# Varying an antibody Fv against an ArsR family regulator

The target is a bacterial ArsR family transcriptional regulator.

Target sequence: MVNDVWAALADPTRRRVVELLGSGPSRPSELADRIGTSRPALSRHLKVLRGTGIVTVDLDDTDARGLTYRLAPDGLTALRAWLDQVQAHWTDQLAEFKRHAERS

Starting Fv: VH: EVQLVQSGAEVKKPGASVKVSCKASGYTFTDDAMHWVRQAPGQGLEWIGYILLEFRKITYARKFQGRVTMTADTSTSTVYMELSSLRSEDTAVYYCARDDHFDDKYLDYWGQGTLVTVSS VL: DVQVTQSPSSLSASVGDRVTITCRSSQSVKDSDGNDGLSWYLHKPGKAPQLLIYEASNRASGVPDRFSGSGSGTDFTLTISSLQPEDFATYYCQQAVGGTFTFGQGTKVEIK

The predicted pose of the binder on its target:
Amino acid sequence: MVNDVWAALADPTRRRVVELLGSGPSRPSELADRIGTSRPALSRHLKVLRGTGIVTVDLDDTDARGLTYRLAPDGLTALRAWLDQVQAHWTDQLAEFKRHAERS
Amino acid sequence: EVQLVQSGAEVKKPGASVKVSCKASGYTFTDDAMHWVRQAPGQGLEWIGYILLEFRKITYARKFQGRVTMTADTSTSTVYMELSSLRSEDTAVYYCARDDHFDDKYLDYWGQGTLVTVSS
Amino acid sequence: DVQVTQSPSSLSASVGDRVTITCRSSQSVKDSDGNDGLSWYLHKPGKAPQLLIYEASNRASGVPDRFSGSGSGTDFTLTISSLQPEDFATYYCQQAVGGTFTFGQGTKVEIK
């Protein structure tokens, strides 16, 4: 749900994770180093982002149990849809205002 | 709060099987791995294997290959370990322990242990 | 097959003593990211084991400052800087390389 996505992205650390993954997939150790947080703390953030569908994870057998995180292809779709709805109302209000002003 | 609660003590005869359960709470059950570790009287800790729930990957220690089976029930957040063809040497306290899959090198939470006694 | 050997097997010490336990792995415990997959646990009879140190040198949450870990690759050390009454227990190192776990044989720390 879009409320879950809003709640997940309210945290500045989780927004930073999403920004870093925007540059490409990353391993957990790379994310922890770049954010400057402990791996257990990052694990909790990644679990929230994964649980809301914003990120996905793949198992990399070359490292026995290695993980790679990435943005999910549709992870931000609910937010985009909400923004599109708000913008559509704004566009309709501007069109109505323009029609009113042109009559005068 | 993460909690791992195991089934009660078992007494078995040689040749039988035992199935020990471990019910998890306080975290998303399928995100992590569950390991089984045992300690026989007067002995050290011995790793048995793990189940990695999301990817359905199971790995057993070589010593237990062929005698151990790990399964899970996600609807009850419970992992099971079944050990067959029991011998007196299998008398031990059996622990389940969680591995945070993100940081997969150590066991951060442990169950209370289940004593399995194998006696003639 | 990775072998992990602790030394000593047992030791006697007094409250306040500095205690050092070593752990040697037959193969490097470094993962593909260069991190050491070596951990230390405390175990008392009748209780579940307790994680002390992860990735060679990081203390687990709630573990007192007197516990420290060091080492890299194949050779590791657990140090208790000033032994307390609650520290008399058996200590285990554990490696996690190659998708399997191996515990050392344990070091029993007893009252002198």
């Amino acid at each position: 749900m879009v409320n879950d996505v809003w709640a997940a992205l309210a945290d500045p650390t989780r927004r930073r994770v999403v920004e870093l993954l925007g540059s490409g997939p990353s391993r957990p150790s790379e994310l922890a180093d770049r954010i400057g947080t402990s791996r257990p703390a990052l694990s909790r953030h990644l679990k929230v982002l994964r649980g809301t569908g914003i990120v996905t994870v793949d198992l990399d057998d070359t490292d026995a149990r290695g993980l790679t995180y990435r943005l999910a292809p549709d992870g931000l779709t609910a937010l985009r849809a909400w923004l599109d709805q708000v913008q559509a109302h704004w566009t309709d209000q501007l069109a109505e205002f323009k029609r009113h002003a042109e009559r005068s | 709060e993460v909690q791992l609660v195991q089934s009660g003590a078992e007494v078995k005869k040689p040749g039988a099987s035992v199935k020990v359960s471990c019910k998890a709470s306080g975290y998303t059950f399928t995100d992590d791995a569950m390991h089984w570790v045992r300690q026989a009287p007067g002995q050290g800790l011995e790793w048995i294997g793990y189940i990695l729930l999301e990817f359905r990957k199971i790995t057993y220690a070589r010593k237990f290959q062929g005698r151990v089976t790990m399964t899970a029930d996600t609807s009850t957040s419970t992992v099971y370990m079944e050990l067959s063809s029991l011998r007196s040497e299998d008398t031990a306290v059996y622990y389940c322990a969680r591995d945070d899959h993100f940081d997969d090198k150590y066991l951060d939470y442990w169950g209370q242990g289940t004593l399995v006694t194998v006696s003639s | 097959d990775v072998q992990v050997t602790q030394s000593p097997s047992s030791l006697s010490a007094s409250v306040g003593d500095r205690v050092t336990i070593t752990c040697r792995s037959s193969q490097s415990v470094k993962d593909s990211d260069g991190n050491d997959g070596l951990s230390w646990y405390l175990h008392k009879p009748g209780k579940a084991p307790q994680l002390l140190i992860y990735e060679a040198s990081n203390r687990a949450s709630g573990v007192p400052d007197r516990f420290s870990g060091s080492g890299s690759g194949t050779d590791f050390t657990l140090t208790i800087s000033s032994l307390q009454p609650e520290d008399f227990a058996t200590y285990y190192c554990q490696q996690a390389v190659g998708g399997t776990f191996t515990f050392g044989q344990g070091t029993k720390v007893e009252i002198k």

All structures and binding effects here come from computation, not from measurement.

## CDR-H2 and CDR-L1

The first step is H:Y50->F + H:E54->A (each chain is numbered sequentially, H: and L: mark the heavy and light chains, and target residues have no prefix). In CDR-H2, H:Y50 grazes R65 and H:E54 forms a salt bridge with R50. Predicted binding is about the same, so the starting design stays. Neither new residue holds a steady contact, and H:L52 leaves the target's L59. A new salt bridge between H:D103 and R27 may offset those losses.

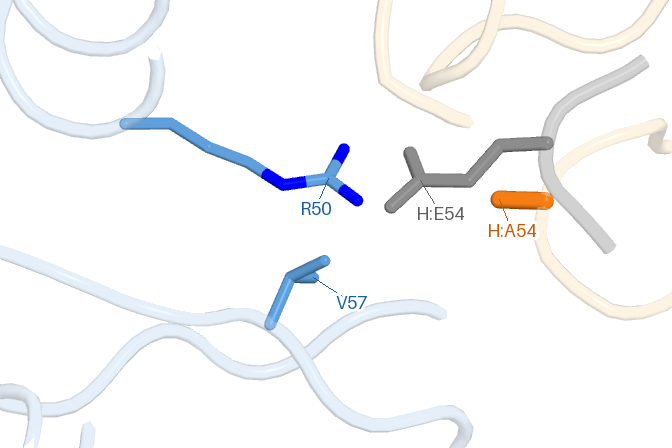
H:E54->A beside R50 and V57, with the old side chain in gray, the new one in orange and target residues in blue. Dashes in these pictures mark polar contacts in a single prediction; a bond that most other predictions lack is treated as absent in the text.

Next, H:Y106->F + L:D31->E changes residues that only brush P40 and D63, respectively. The variant is a comparable predicted binder and is set aside. H:F106 has no lasting contact, and L:E31 puts its negative charge near D63. Meanwhile, R27 trades its salt bridge with L:D33 for one with H:D103.

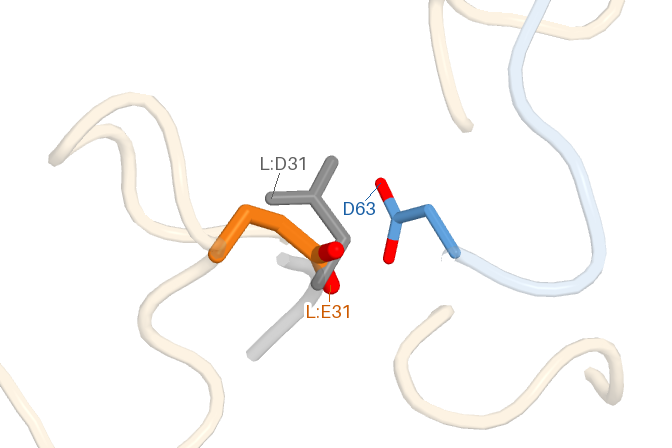
L:D31->E next to the target's D63.

L:S32->Q replaces a CDR-L1 serine that hydrogen bonds to D63 in a target loop. The prediction hardly moves, and serine stays. Glutamine keeps the bond and rests against R27 and D63, but this added contact brings no evident benefit.

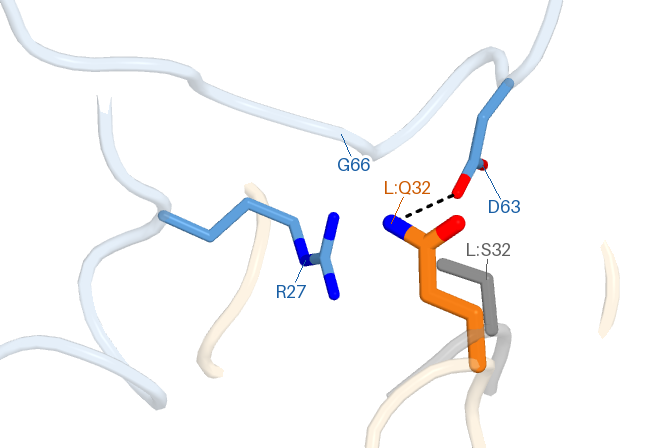
L:S32->Q with R27, D63 and G66.

In the same CDR, L:N35->I alters a residue in glancing contact with S29 and R39. The result is neither a better nor a poorer predicted binder, and it is not kept. Isoleucine touches the same residues just as lightly, probably burying too little surface to matter.

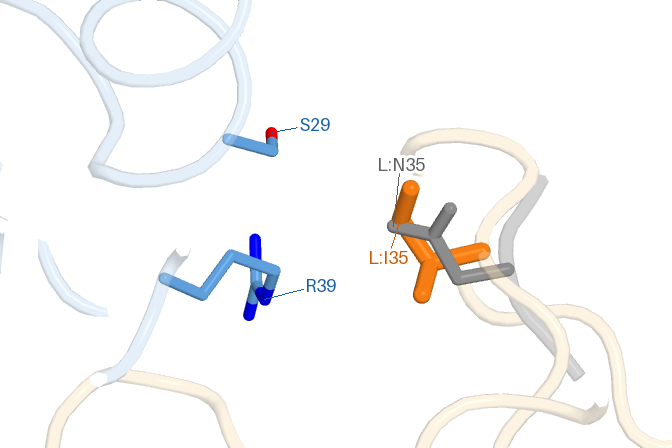
L:N35->I near S29 and R39.

## The heavy-chain loops around R65

H:F55->P + H:D99->P changes a phenylalanine lying against the strand residues V57 and L59, and a CDR-H3 aspartate that forms a salt bridge with R65. This makes a far poorer predicted binder, which is dropped. The complex cannot be modelled with confidence. Proline removes both side-chain interactions and may distort the loops, but the effects of the two mutations cannot be separated.

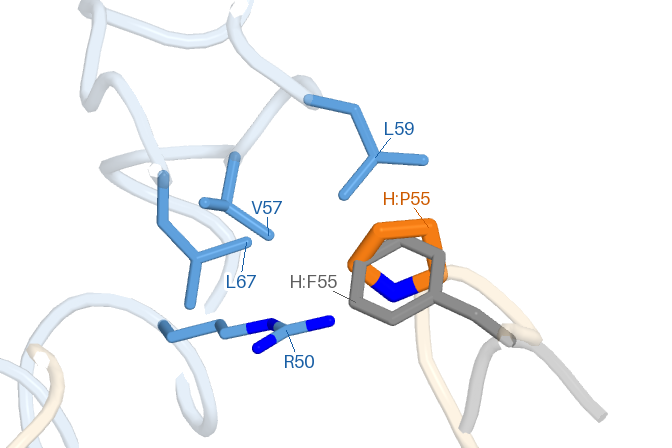
H:F55->P with R50, V57, L59 and L67.

H:D99->A changes only the aspartate paired with R65. The variant is a poorer predicted binder, so the starting design remains. Alanine has no steady contact, and H:L52 loses its packing on L59. The likely cost is leaving the target's loop arginine without its countercharge.

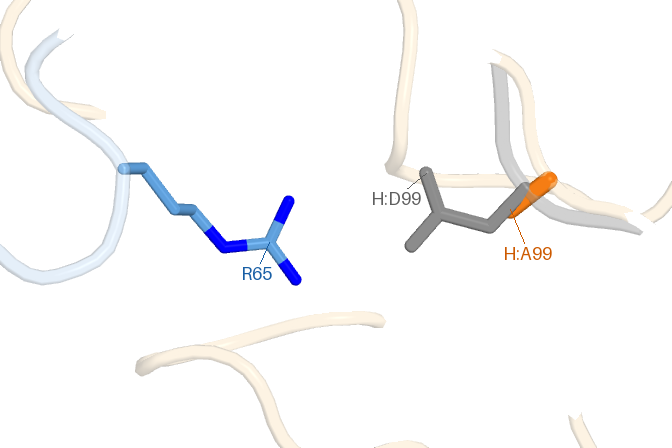
H:D99->A facing R65.

With H:D99->E, that same partner of R65 becomes glutamate. This is a better predicted binder and becomes the best design so far. H:E99 still forms the salt bridge, so the contacts alone do not explain the gain. Its extra methylene may let the carboxylate meet the arginine at a more comfortable distance or angle.

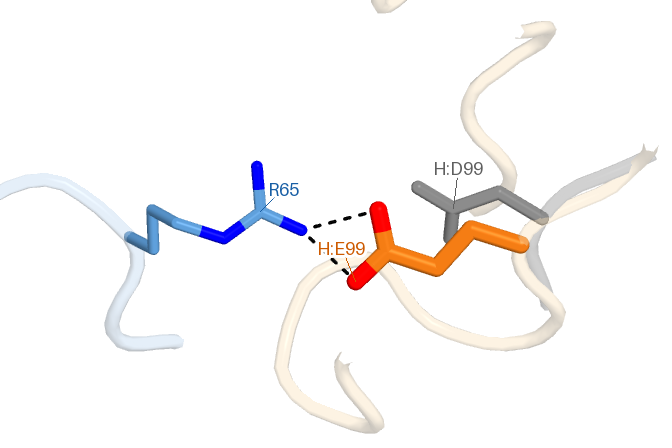
H:D99->E facing R65.

H:E99->K then puts lysine in place of the glutamate that bridges to R65. Predicted binding is far poorer, and glutamate is retained. Lysine finds no stable partner, the pose shifts, and H:D100 loses its hydrogen bond to S43 and its salt bridge with K47. Repulsion from R65 would explain why reversing the charge appears costlier than removing it.

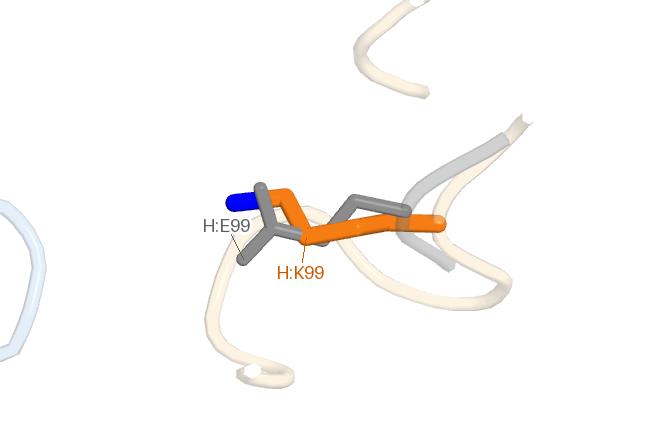
H:E99->K, with the old binder laid onto the new pose and no target residue close enough to draw.

## CDR-H3 beside R39

The step H:D103->N neutralizes an aspartate that, in the best design so far, pairs with R27 and hydrogen bonds to R39 through its backbone. It yields a similar predicted binder and is not carried forward. Asparagine bonds to the backbone of R65 instead, apparently an even trade.

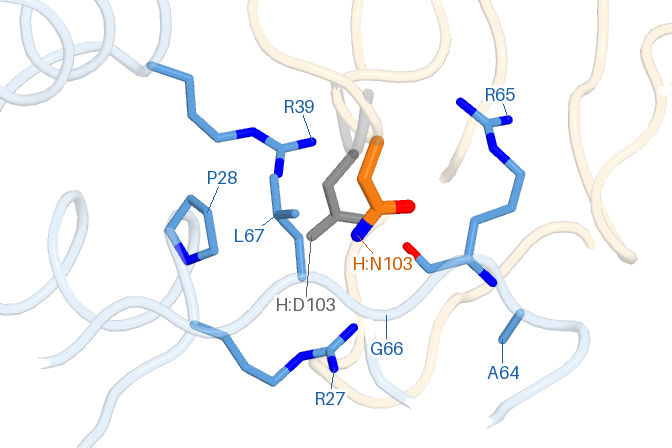
H:D103->N among target residues including R27, R39 and R65.

One position along, H:D104->N neutralizes an aspartate that forms a salt bridge with the helix residue R39. The variant is a better predicted binder, and the mutation joins H:E99 in the best design so far. H:N104 hydrogen bonds to both R39 and S43. Elsewhere, H:K57 bonds to the backbone of A64 and H:F102 meets R50, while H:D100 lets go of S43. An amide can both donate and accept hydrogen bonds, which may suit this spot better than another charge in an already acidic loop.

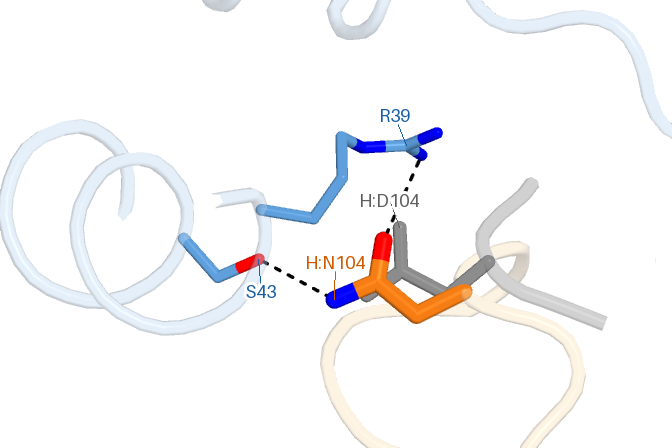
H:D104->N with R39 and S43.

## The heavy chain along the target's strands and loop

H:A33->Q enlarges a CDR-H1 residue that just reaches R65. A far poorer predicted binder results, so alanine stays. Glutamine engages R65 no more closely, while H:F102 leaves R50, H:N104 loses its bond to S43 and L:S32 loses its bond to D63. The larger side chain may crowd the neighboring loops out of position.

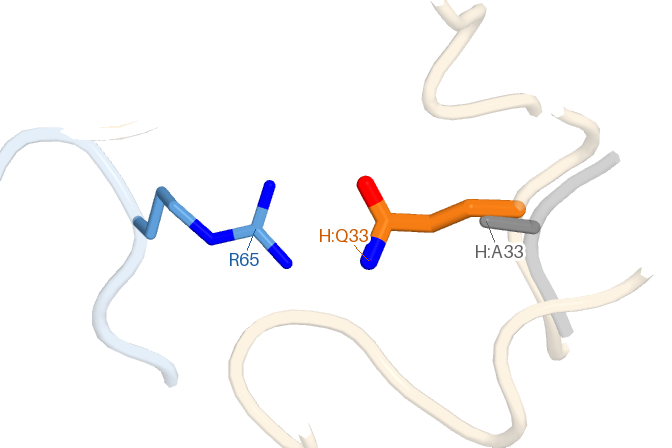
H:A33->Q near R65.

H:E99->K + H:D103->Q changes the salt-bridge partner of R65 and an aspartate that now rests on L67. This pair gives a much poorer predicted binder and is discarded. H:K99 holds no contact, H:Q103 merely skims A64, R65 and G66, and the pose shifts, with H:D32 parting from K47. The lysine is the likely cause, since it was similarly costly on its own.

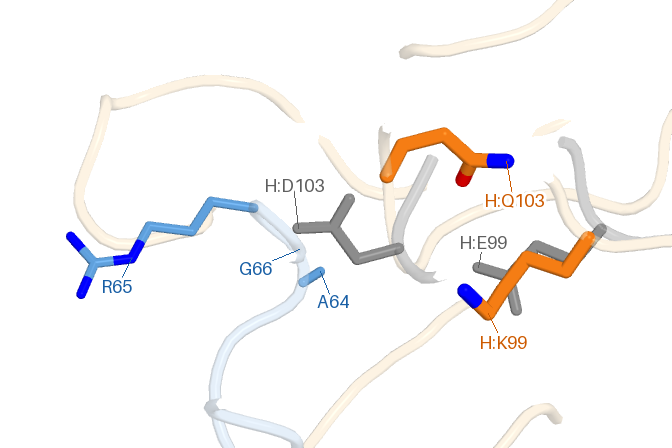
H:E99->K + H:D103->Q near A64, R65 and G66, with the old binder laid onto the new pose.

H:F55->Y adds a hydroxyl to the ring nestled against V57, D58, L59 and L67. The variant is a far poorer predicted binder, and phenylalanine stays. Of that patch, tyrosine keeps only L59, and H:H101 also loses its packing on K47. This mostly nonpolar surface probably offers the hydroxyl neither room nor a hydrogen-bond partner.

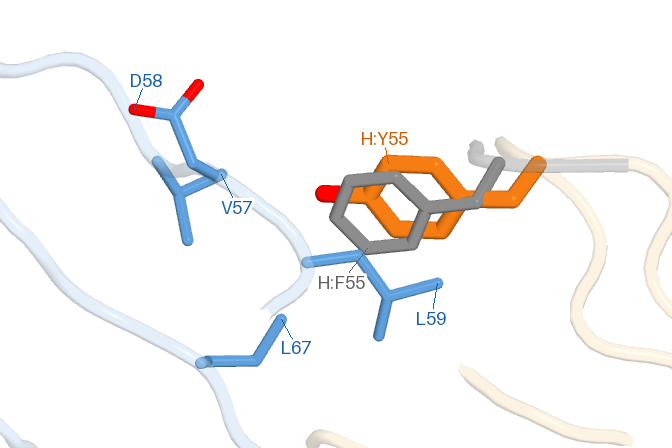
H:F55->Y against V57, D58, L59 and L67.

In H:Y50->D + H:D103->M, the outgoing tyrosine lies against R65 and hydrogen bonds to it, while the outgoing aspartate touches L67. Together the mutations make a poorer predicted binder, so neither is kept. H:D50 forms a salt bridge with R65 and H:M103 settles against R39 and P40, but H:N104 loses its bond to R39 and H:F102 its backbone bond to R65. The new contacts seem to be worth less than those they displace, though neither mutation can be singled out.

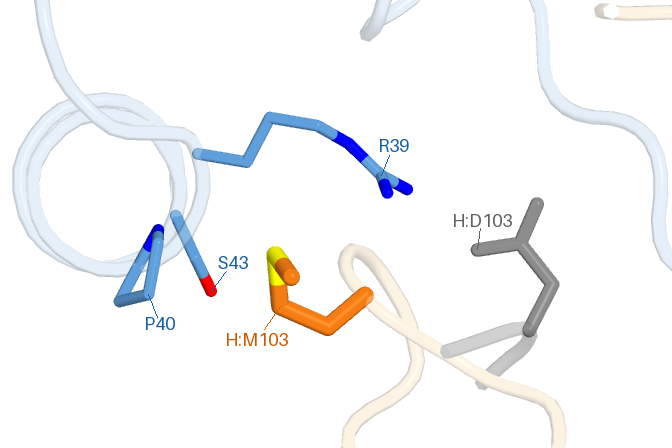
H:D103->M with R39, P40 and S43, with the old binder laid onto the new pose.

H:H101->F replaces a CDR-H3 histidine that sits among P28, S43, K47 and Y69 and hydrogen bonds to Y69. Predicted binding is poorer, and histidine remains. The new ring moves over to L59, R65 and L67, while its neighbor H:F102 takes up P28 and S43. Phenylalanine cannot make the bond to Y69, which may be what holds this stretch of the loop in place.

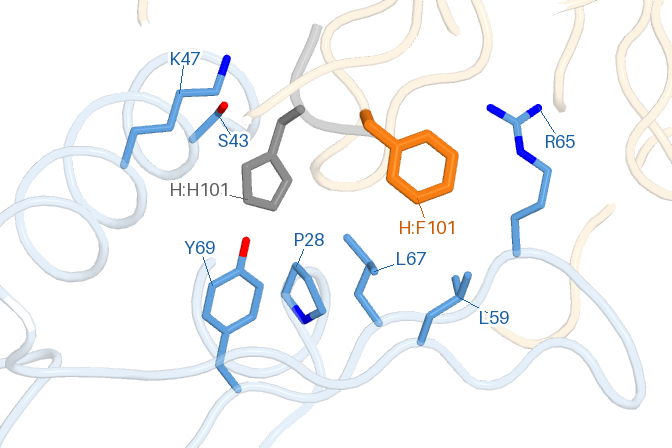
H:H101->F with P28, S43, K47, L59, R65, L67 and Y69.

## Both chains at the target's loops and R50

H:F102->I + L:G99->K alters both CDR3 loops. The phenylalanine contacts R50 and L67 and bonds to R65 through its backbone, while the glycine lightly touches A64 and R65. The pair makes a better predicted binder, and both mutations enter the best design so far. H:I102 keeps only the backbone bond. L:K99 lies along D61, A64 and R65 and hydrogen bonds to the backbone of D61. In addition, H:K57 switches from A64 to a salt bridge with D61, and L:F101 meets R65. Fuller coverage of this acidic loop plausibly explains the gain, but the credit belongs to the pair.

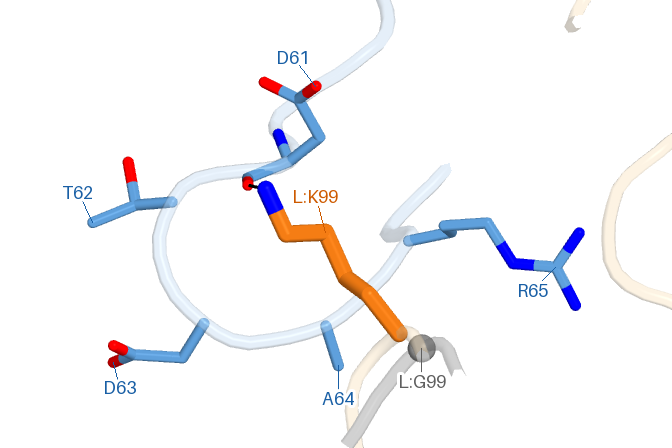
L:G99->K beside the target loop from D61 to R65.

H:E54->D + L:D33->T shortens the acid paired with R50 and replaces an aspartate that forms a salt bridge with R27 and a hydrogen bond with S29. The result is a far poorer predicted binder and is not kept. H:D54 still reaches R50, whereas L:T33 gives up R27 and S29 and only rests on E30. That suggests the light-chain mutation is the costly one, although neither was tried alone.

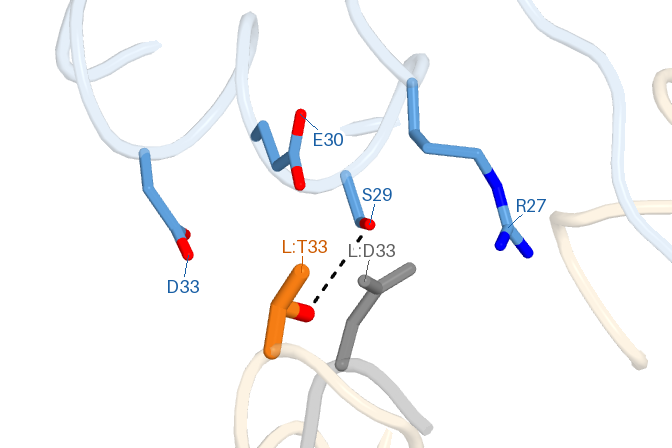
L:D33->T with the target's R27, S29, E30 and D33.

## What the target wants from a binder

The best design of the series carries H:D99->E + H:F102->I + H:D104->N + L:G99->K. It is a far better predicted binder than the starting design, and its interface is modelled with confidence.

Final Fv: VH: EVQLVQSGAEVKKPGASVKVSCKASGYTFTDDAMHWVRQAPGQGLEWIGYILLEFRKITYARKFQGRVTMTADTSTSTVYMELSSLRSEDTAVYYCAREDHIDNKYLDYWGQGTLVTVSS VL: DVQVTQSPSSLSASVGDRVTITCRSSQSVKDSDGNDGLSWYLHKPGKAPQLLIYEASNRASGVPDRFSGSGSGTDFTLTISSLQPEDFATYYCQQAVGKTFTFGQGTKVEIK

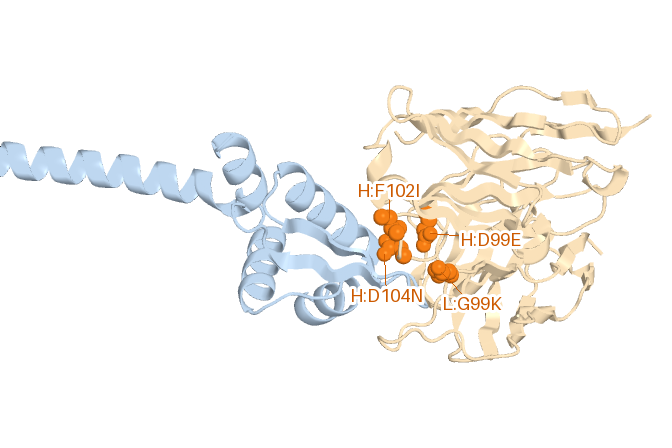
The whole final complex, with the target in pale blue, the binder in pale orange and the side chains that differ from the start as orange spheres.

The predictions favor acids facing the target's basic residues. The clearest case is H:99 opposite R65, where glutamate ranks above aspartate, alanine below it, and lysine far below glutamate. In the final model, H:D32 and H:D100 also pair with K47, H:D31 and H:E54 with R50, H:D103 and L:E55 with R39, and L:D33 with R27. Charge is not preferred everywhere, though: H:104 does better as a neutral amide bonding to R39 and S43.

Among the rings, the predictions favor nonpolar phenylalanine at H:55, against L59 and L67, and hydrogen-bonding histidine at H:101, beside Y69. They also favor lysine at L:99 along the loop from D61 to R65, in combination with isoleucine at H:102. Positions L:32, L:35 and H:103 tolerate the single mutations tried there without a clear gain.

The changes to avoid, by these predictions, are a positive charge at H:99, extra bulk at H:33, a hydroxyl on the H:55 ring and a purely nonpolar ring at H:101. Paired mutations also argue, less directly, against prolines at H:55 and H:99 and against giving up L:D33.